# Step-by-Step Substitutions in a Minibinder Against YqfC

The target is sporulation protein YqfC from an unclassified member of the Bacillota.

Target sequence: MSWKDRKKQFQKQVANFLDIPGDLMMDLPKVVLVGDVQVFIENHRGILGYTAEQVRISTTLGDLEITGLDLCLKNILPDEIMVEGRIRSIVFKD

Starting minibinder sequence: SYSLEDLEGTLEIIEQLVQEGKLTIEEAEQIVKDLEEYFEKHGGSEAQLEALKRFMEILKENQ

Modelled complex:
Amino acid sequence: MSWKDRKKQFQKQVANFLDIPGDLMMDLPKVVLVGDVQVFIENHRGILGYTAEQVRISTTLGDLEITGLDLCLKNILPDEIMVEGRIRSIVFKD
Amino acid sequence: SYSLEDLEGTLEIIEQLVQEGKLTIEEAEQIVKDLEEYFEKHGGSEAQLEALKRFMEILKENQ
């Protein structure tokens, strides 16, 4: 089995595991939750709103709503947004 | 990729949050400084850099 054949099998396995078309994966928001205290959002389209109880972020999948207590925006950068606080829920709307 | 429109939309929200008292002017200035540093390190368009400079001027006029 050639290295090209192994690469094709790996790519097929990743696409099947995620159940997502491969060409769509590069536009998806990446959300990383660390416990209930930090969330990092990559591939975002910017902030839509902020209070200590809710952060709203635009994405290609719709508005991402982060709900909690004492939420703070620790980073608002093109490559990531970081929210810190007591995180209760994370919901995509629409 | 992060467009000029994405930046302009973010700055509008930051300005709204300052006007509503949900961010202080000092917090908004720090966000702009962090964005300026980001674009200095990774490259930004002239339009993006100009938008940040004008927004910083607006923040300083409101102090």

Every structure and every binding effect described here was predicted by computation; none was measured.

## Step 1: Thr10Gln and Gln19Glu

Two substitutions in the binder's first helix, Thr10Gln and Gln19Glu, were made together, and the modelled interface deteriorated. In the parent, the starting design, Thr10 made only light contact with the target's Gly46, Ile47 and Ile76, while Gln19 had no lasting contact with the target. Neither new side chain could be placed reliably in the model. The longer Gln10 may have fitted poorly where small Thr10 had sat, but the pair was not separated. The starting design remained the parent.

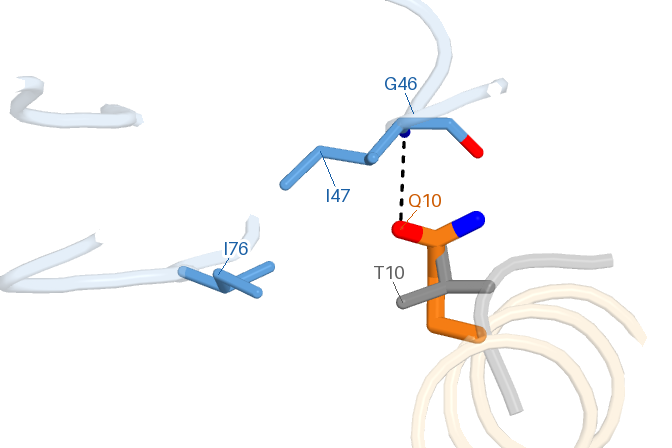
Close-up of Thr10Gln, with the old side chain in gray, the new one in orange and the target's Gly46, Ile47 and Ile76 in blue. Each close-up shows one of several predicted models, with close polar atoms joined by dashes; the discussion ignores those that don't recur across predictions.

## Step 2: Leu23Phe and Tyr38Phe

Leu23Phe, in the loop between the binder's helices, was combined with Tyr38Phe in the second helix. The pair was computed to be favorable, and the double variant became the new parent. Leu23 had made no steady contact, whereas Phe23 lay against the target's Ile76. Tyr38 had rested on Leu77, Pro78 and Asp79; Phe38 kept the last two and gave up Leu77. The added apolar contact at Ile76 plausibly helped, although the two changes were never tested apart.

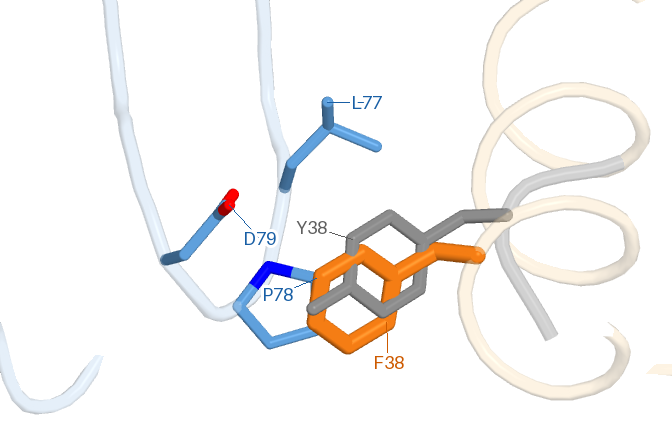
Close-up of Tyr38Phe beside the target's Leu77, Pro78 and Asp79.

## Step 3: Phe39Ile

The single substitution Phe39Ile, in the second helix, ranked far lower than the parent in the predictions. Phe39 had been seated against the target's Pro78, and the model gave no trustworthy position for Ile39. Aromatic rings often pair well with proline, so losing the ring probably cost the design a useful contact. Phe39 was kept, and the parent did not change.

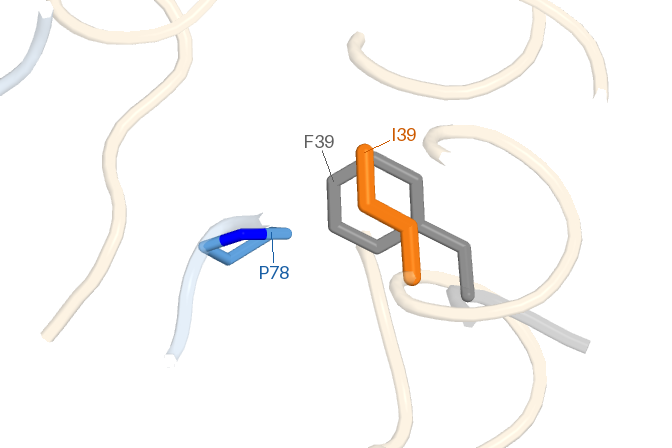
Close-up of Phe39Ile near the target's Pro78, with the variant laid onto the earlier design's pose.

## Step 4: Tyr2Ile and Gly9Lys

Tyr2Ile, in the binder's N-terminal loop, and Gly9Lys, in the first helix, were introduced together. The modelled interface deteriorated sharply, and the parent was retained. Tyr2 had leaned on the target's His44 and Pro78, and Gly9 had just reached Ile47. In the variant, neither position was modelled with confidence. The lost aromatic ring at position 2 may have mattered, but this double change could not show which substitution did the harm.

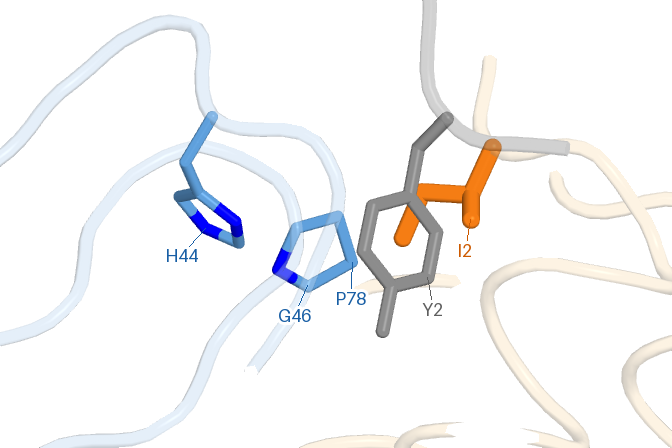
Close-up of Tyr2Ile near the target's His44, Gly46 and Pro78, with the variant laid onto the earlier design's pose.

## Step 5: Gly9Lys

Gly9Lys was then made alone, on the same parent, and was computed to be unfavorable, though less severely than the preceding pair. Gly9 had touched the target's Ile47 lightly; Lys9 still did, and now also came near Arg45. Two positively charged side chains repel each other, which may account for the loss. Gly9 stayed in the parent.

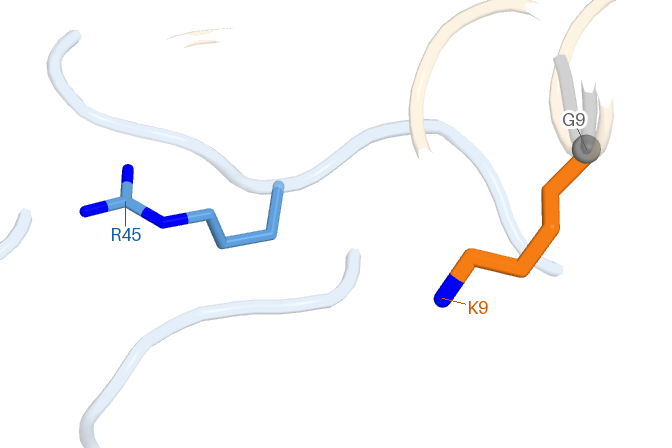
Close-up of Gly9Lys beside the target's Arg45.

## Step 6: Tyr2Asn, Asp6Ala and Ile31Met

Three substitutions were combined: Tyr2Asn in the N-terminal loop, Asp6Ala in the first helix and Ile31Met in the second. The variant ranked far lower in the predictions, and the parent stood. Tyr2 had contacted the target's His44 and Pro78, Asp6 had lain against Arg45, and Ile31 had covered Ile76. None of the replacements settled into a dependable position. Alanine cannot offer the negative charge that Asp6 had set beside Arg45, a likely contributor, but the three effects remained entangled.

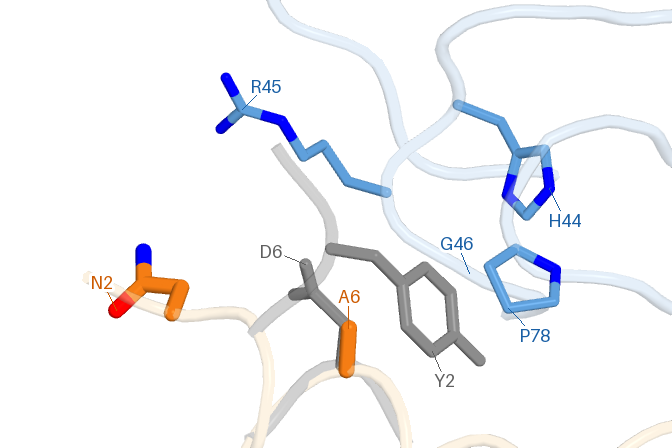
Close-up of Asp6Ala and Tyr2Asn near the target's His44, Arg45, Gly46 and Pro78, with the variant laid onto the earlier design's pose.

## Step 7: Phe38Tyr and Phe39Ile

Phe38Tyr, which restored the starting residue, was paired with Phe39Ile, both in the second helix. The modelled interface deteriorated greatly, leaving the parent unchanged. Phe38 had rested on the target's Pro78 and Asp79, and Phe39 on Pro78; neither replacement was placed with certainty. Because Phe39Ile alone had already been strongly unfavorable on this same parent, its lost aromatic ring may explain much of the result. The step therefore said little about tyrosine at position 38.

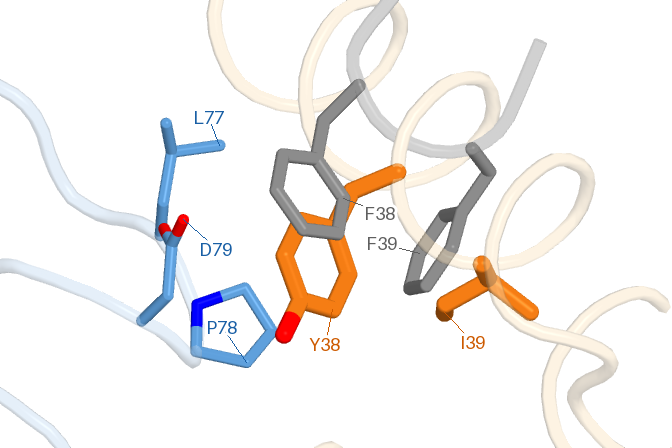
Close-up of Phe38Tyr and Phe39Ile near the target's Leu77, Pro78 and Asp79.

## Step 8: Asp6Gln and Lys22Phe

Asp6Gln in the first helix and Lys22Phe in the interhelical loop were computed to be strongly unfavorable as a pair, so the parent was kept. Asp6 had sat against the target's Arg45, and Lys22 had brushed Tyr50 and Thr51. The model was unsure of both new side chains. Glutamine is polar but uncharged, so it probably made a weaker partner for Arg45 than aspartate; how much Lys22Phe added was not resolved.

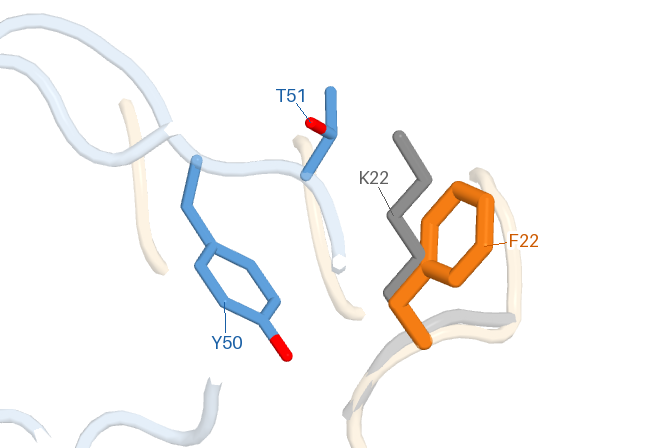
Close-up of Lys22Phe near the target's Tyr50 and Thr51, with the variant laid onto the earlier design's pose.

## Step 9: Tyr2Ile, Gly9Lys and Leu35Phe

The pair from step 4, Tyr2Ile and Gly9Lys, returned on the same parent with one addition, Leu35Phe in the second helix. This time the modelled interface improved, and the triple variant became the new parent. Phe35 covered the target's Leu77 and Pro78, as Leu35 had. Ile2 moved to Arg45 and Gly46, and Lys9 lightly met Ile47 and Leu48. Asp6 exchanged its contact with Arg45 for a hydrogen bond to Ser58, Thr10 gained contact with Ile47, and Ile13 with Gly49. Phe38 lost Asp79, and Phe39 lost Pro78.

Since Leu35Phe was the only difference from step 4, it accounted for the reversal in this setting, perhaps through its larger aromatic surface.

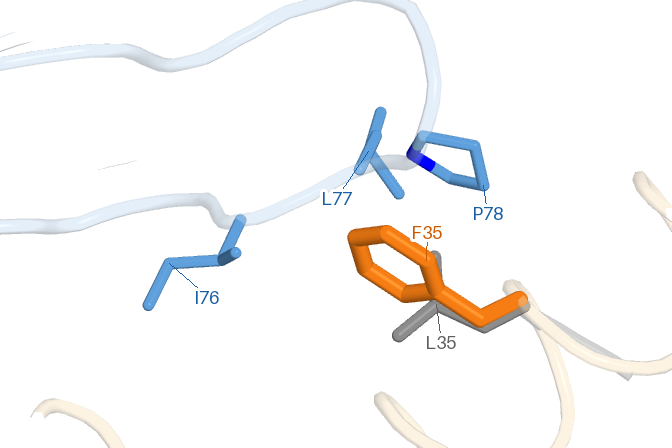
Close-up of Leu35Phe beside the target's Ile76, Leu77 and Pro78, with the old binder laid onto the new pose.

## Step 10: Ser1Trp

Ser1Trp, at the very start of the binder, ranked far lower than the parent in the predictions and was not carried forward. Ser1 had only skimmed the target's Arg45, and Trp1 did no more. The contacts therefore do not explain so large a drop. They show only that a big aromatic residue gained no new hold here.

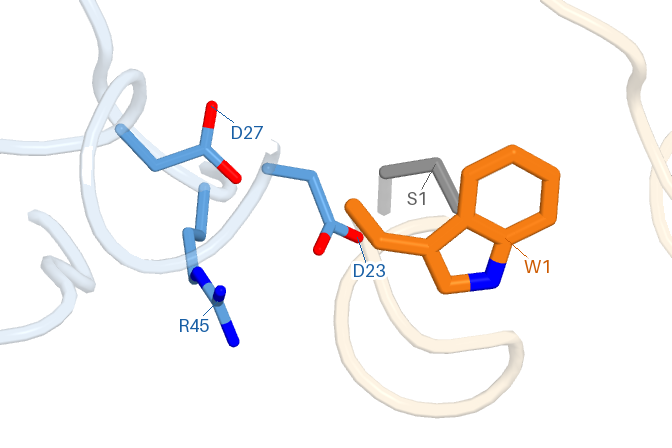
Close-up of Ser1Trp near the target's Asp23, Asp27 and Arg45.

## Step 11: Ile13Phe

Ile13Phe, a single change in the first helix, made the modelled interface deteriorate severely, and Ile13 was retained. It had nestled against the target's Ile47, Leu48 and Gly49, whereas Phe13 found no reliable position. Both residues are apolar, so size is the likelier problem: the bulkier ring may not have fitted in the space that isoleucine filled.

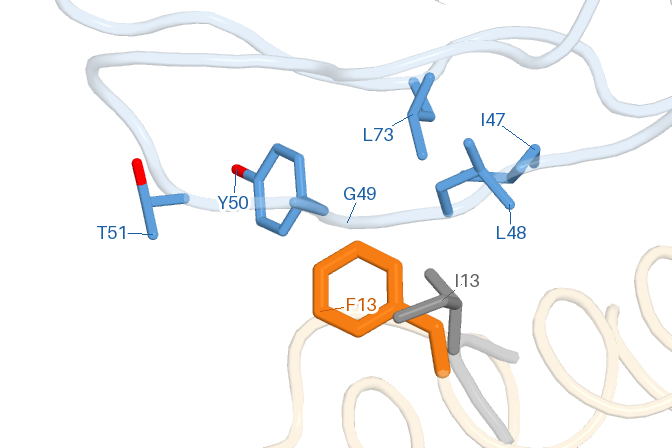
Close-up of Ile13Phe near the target's Ile47, Leu48, Gly49, Tyr50, Thr51 and Leu73, with the variant laid onto the earlier design's pose.

## Step 12: Gln16Thr and Lys22Met

Gln16Thr in the first helix, joined with Lys22Met in the loop, was computed to be strongly unfavorable. The parent held its place. The side chain of Gln16 had hydrogen-bonded to the backbone of the target's Tyr50, a residue that Lys22 also approached lightly. Neither Thr16 nor Met22 was positioned convincingly. Threonine is shorter than glutamine and may not have reached the same partner, though Lys22Met could have contributed as well.

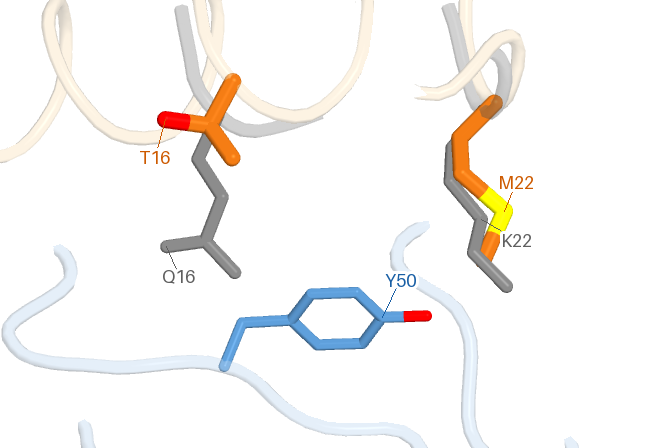
Close-up of Lys22Met and Gln16Thr near the target's Tyr50.

## Step 13: Asp6Thr, Thr10Tyr and Phe35Met

Asp6Thr and Thr10Tyr in the first helix were combined with Phe35Met in the second. The triple variant ranked far lower in the predictions, and the parent was kept. Asp6 had hydrogen-bonded to the target's Ser58. Thr10 had rested on Ile47 and hydrogen-bonded to its backbone, and Phe35 had covered Leu77 and Pro78. All three replacements lacked a clear placement. Tyrosine is much larger than threonine and may have crowded position 10, but no single change could be blamed.

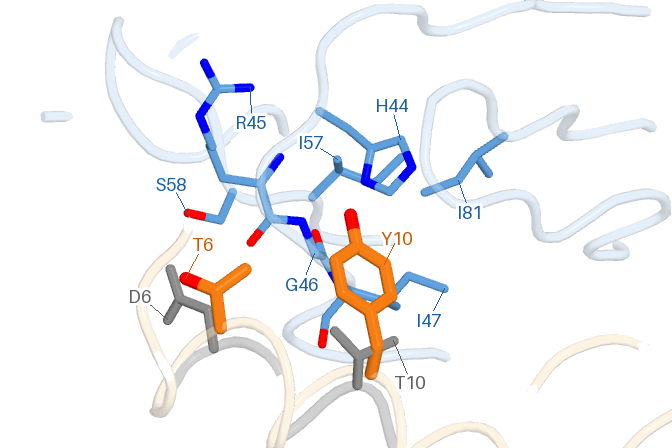
Close-up of Thr10Tyr and Asp6Thr near the target's His44, Arg45, Gly46, Ile47, Ile57, Ser58 and Ile81, with the variant laid onto the earlier design's pose.

## Step 14: Asp6Ile and Thr10Glu

Asp6Ile and Thr10Glu, both in the first helix, caused a large deterioration of the modelled interface, so the parent stayed. Glu10 preserved the hydrogen bond to the backbone of the target's Ile47 and also touched Gly46. Ile6 lay against Gly46 and Leu48, but the hydrogen bond from Asp6 to Ser58 was gone, as was the one from Gln16 to the backbone of Tyr50. Ile2 gained Pro78, and Asp34 shifted from Pro78 to Leu77. An isoleucine side chain cannot hydrogen-bond, so the new apolar contacts perhaps failed to repay the lost polar ones.

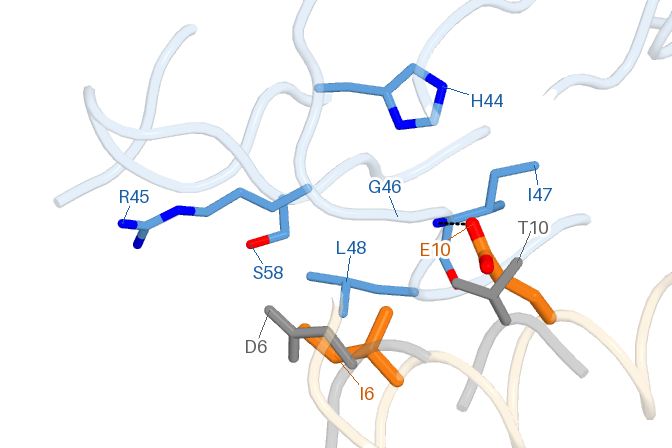
Close-up of Asp6Ile and Thr10Glu near the target's His44, Arg45, Gly46, Ile47, Leu48 and Ser58.

## Step 15: Ile2Leu and Phe23Tyr

Ile2Leu in the N-terminal loop and Phe23Tyr in the interhelical loop were together computed to be unfavorable, and the parent did not change. Leu2 kept the target's Arg45 but lost Gly46. Tyr23 remained on Ile76 and added a hydrogen bond to the backbone of Leu73. Elsewhere, Asp6 traded Ser58 for Arg45, Phe38 gained Asp79, and Asp34 lost Pro78. With contacts both won and lost, the cause stayed unclear.

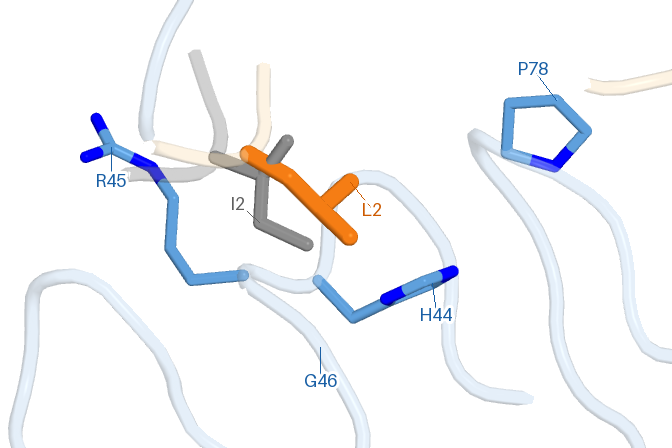
Close-up of Ile2Leu near the target's His44, Arg45, Gly46 and Pro78.

## Step 16: Phe39Ile

Phe39Ile, from step 3, was tried again on the present parent. Here it ranked higher in the predictions and was carried forward. Phe39 no longer had a steady contact with the target, and neither did Ile39. Phe38 regained Asp79, while Ile2 let go of Gly46. These small shifts do not clearly explain the gain, but the aromatic contact with Pro78 was no longer there to be lost.

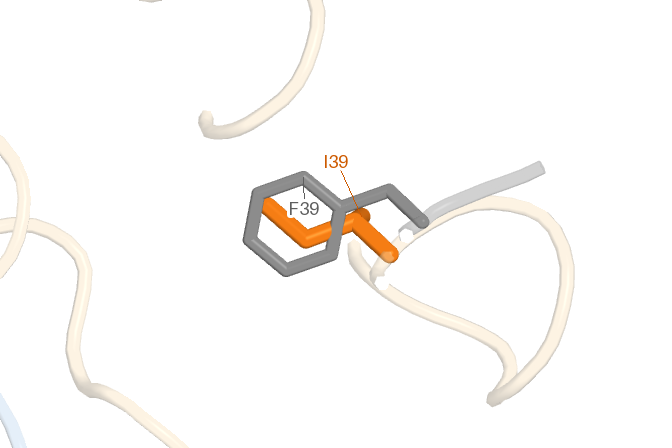
Close-up of Phe39Ile, where no target residue is close enough to be drawn.

## The resulting design

The step 16 variant was the best overall, and its modelled interface ranked far higher than that of the starting design. It carried Tyr2Ile, Gly9Lys, Leu23Phe, Leu35Phe, Tyr38Phe and Phe39Ile.

Final binder sequence: SISLEDLEKTLEIIEQLVQEGKFTIEEAEQIVKDFEEFIEKHGGSEAQLEALKRFMEILKENQ

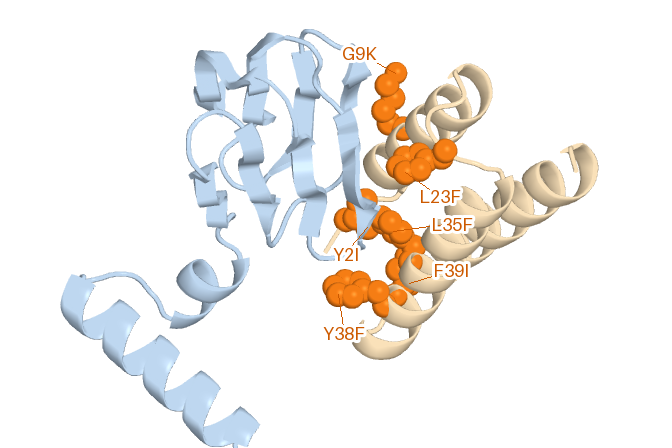
The whole final complex, with the target in pale blue, the binder in pale orange and the side chains that differ from the start as orange spheres.

## What this target wants from a binder

The predictions favor an apolar second helix against the target's Ile76, Leu77 and Pro78. Phe35 has the clearest support, since adding it rescued an otherwise unfavorable pair. Phe38 and Ile31 also belong to this surface, and Phe23 extends it from the loop, though these three were tested only in combinations.

On the first helix, the predictions favor isoleucine at position 13, against Ile47, Leu48 and Gly49; phenylalanine there is best avoided. Around it, polar side chains appear to matter: Asp6 near Arg45 or Ser58, Thr10 and Gln16 at the backbones of Ile47 and Tyr50, and Lys22 near Tyr50. Every replacement at these positions ranked lower, but always alongside another change, so their separate worth is uncertain.

Some positions depend on context. Lys9 was unfavorable alone yet acceptable beside Ile2 and Phe35, and Ile39 suited the design only once Phe39 had left Pro78. Tryptophan at position 1 is best avoided, for reasons the contacts do not reveal.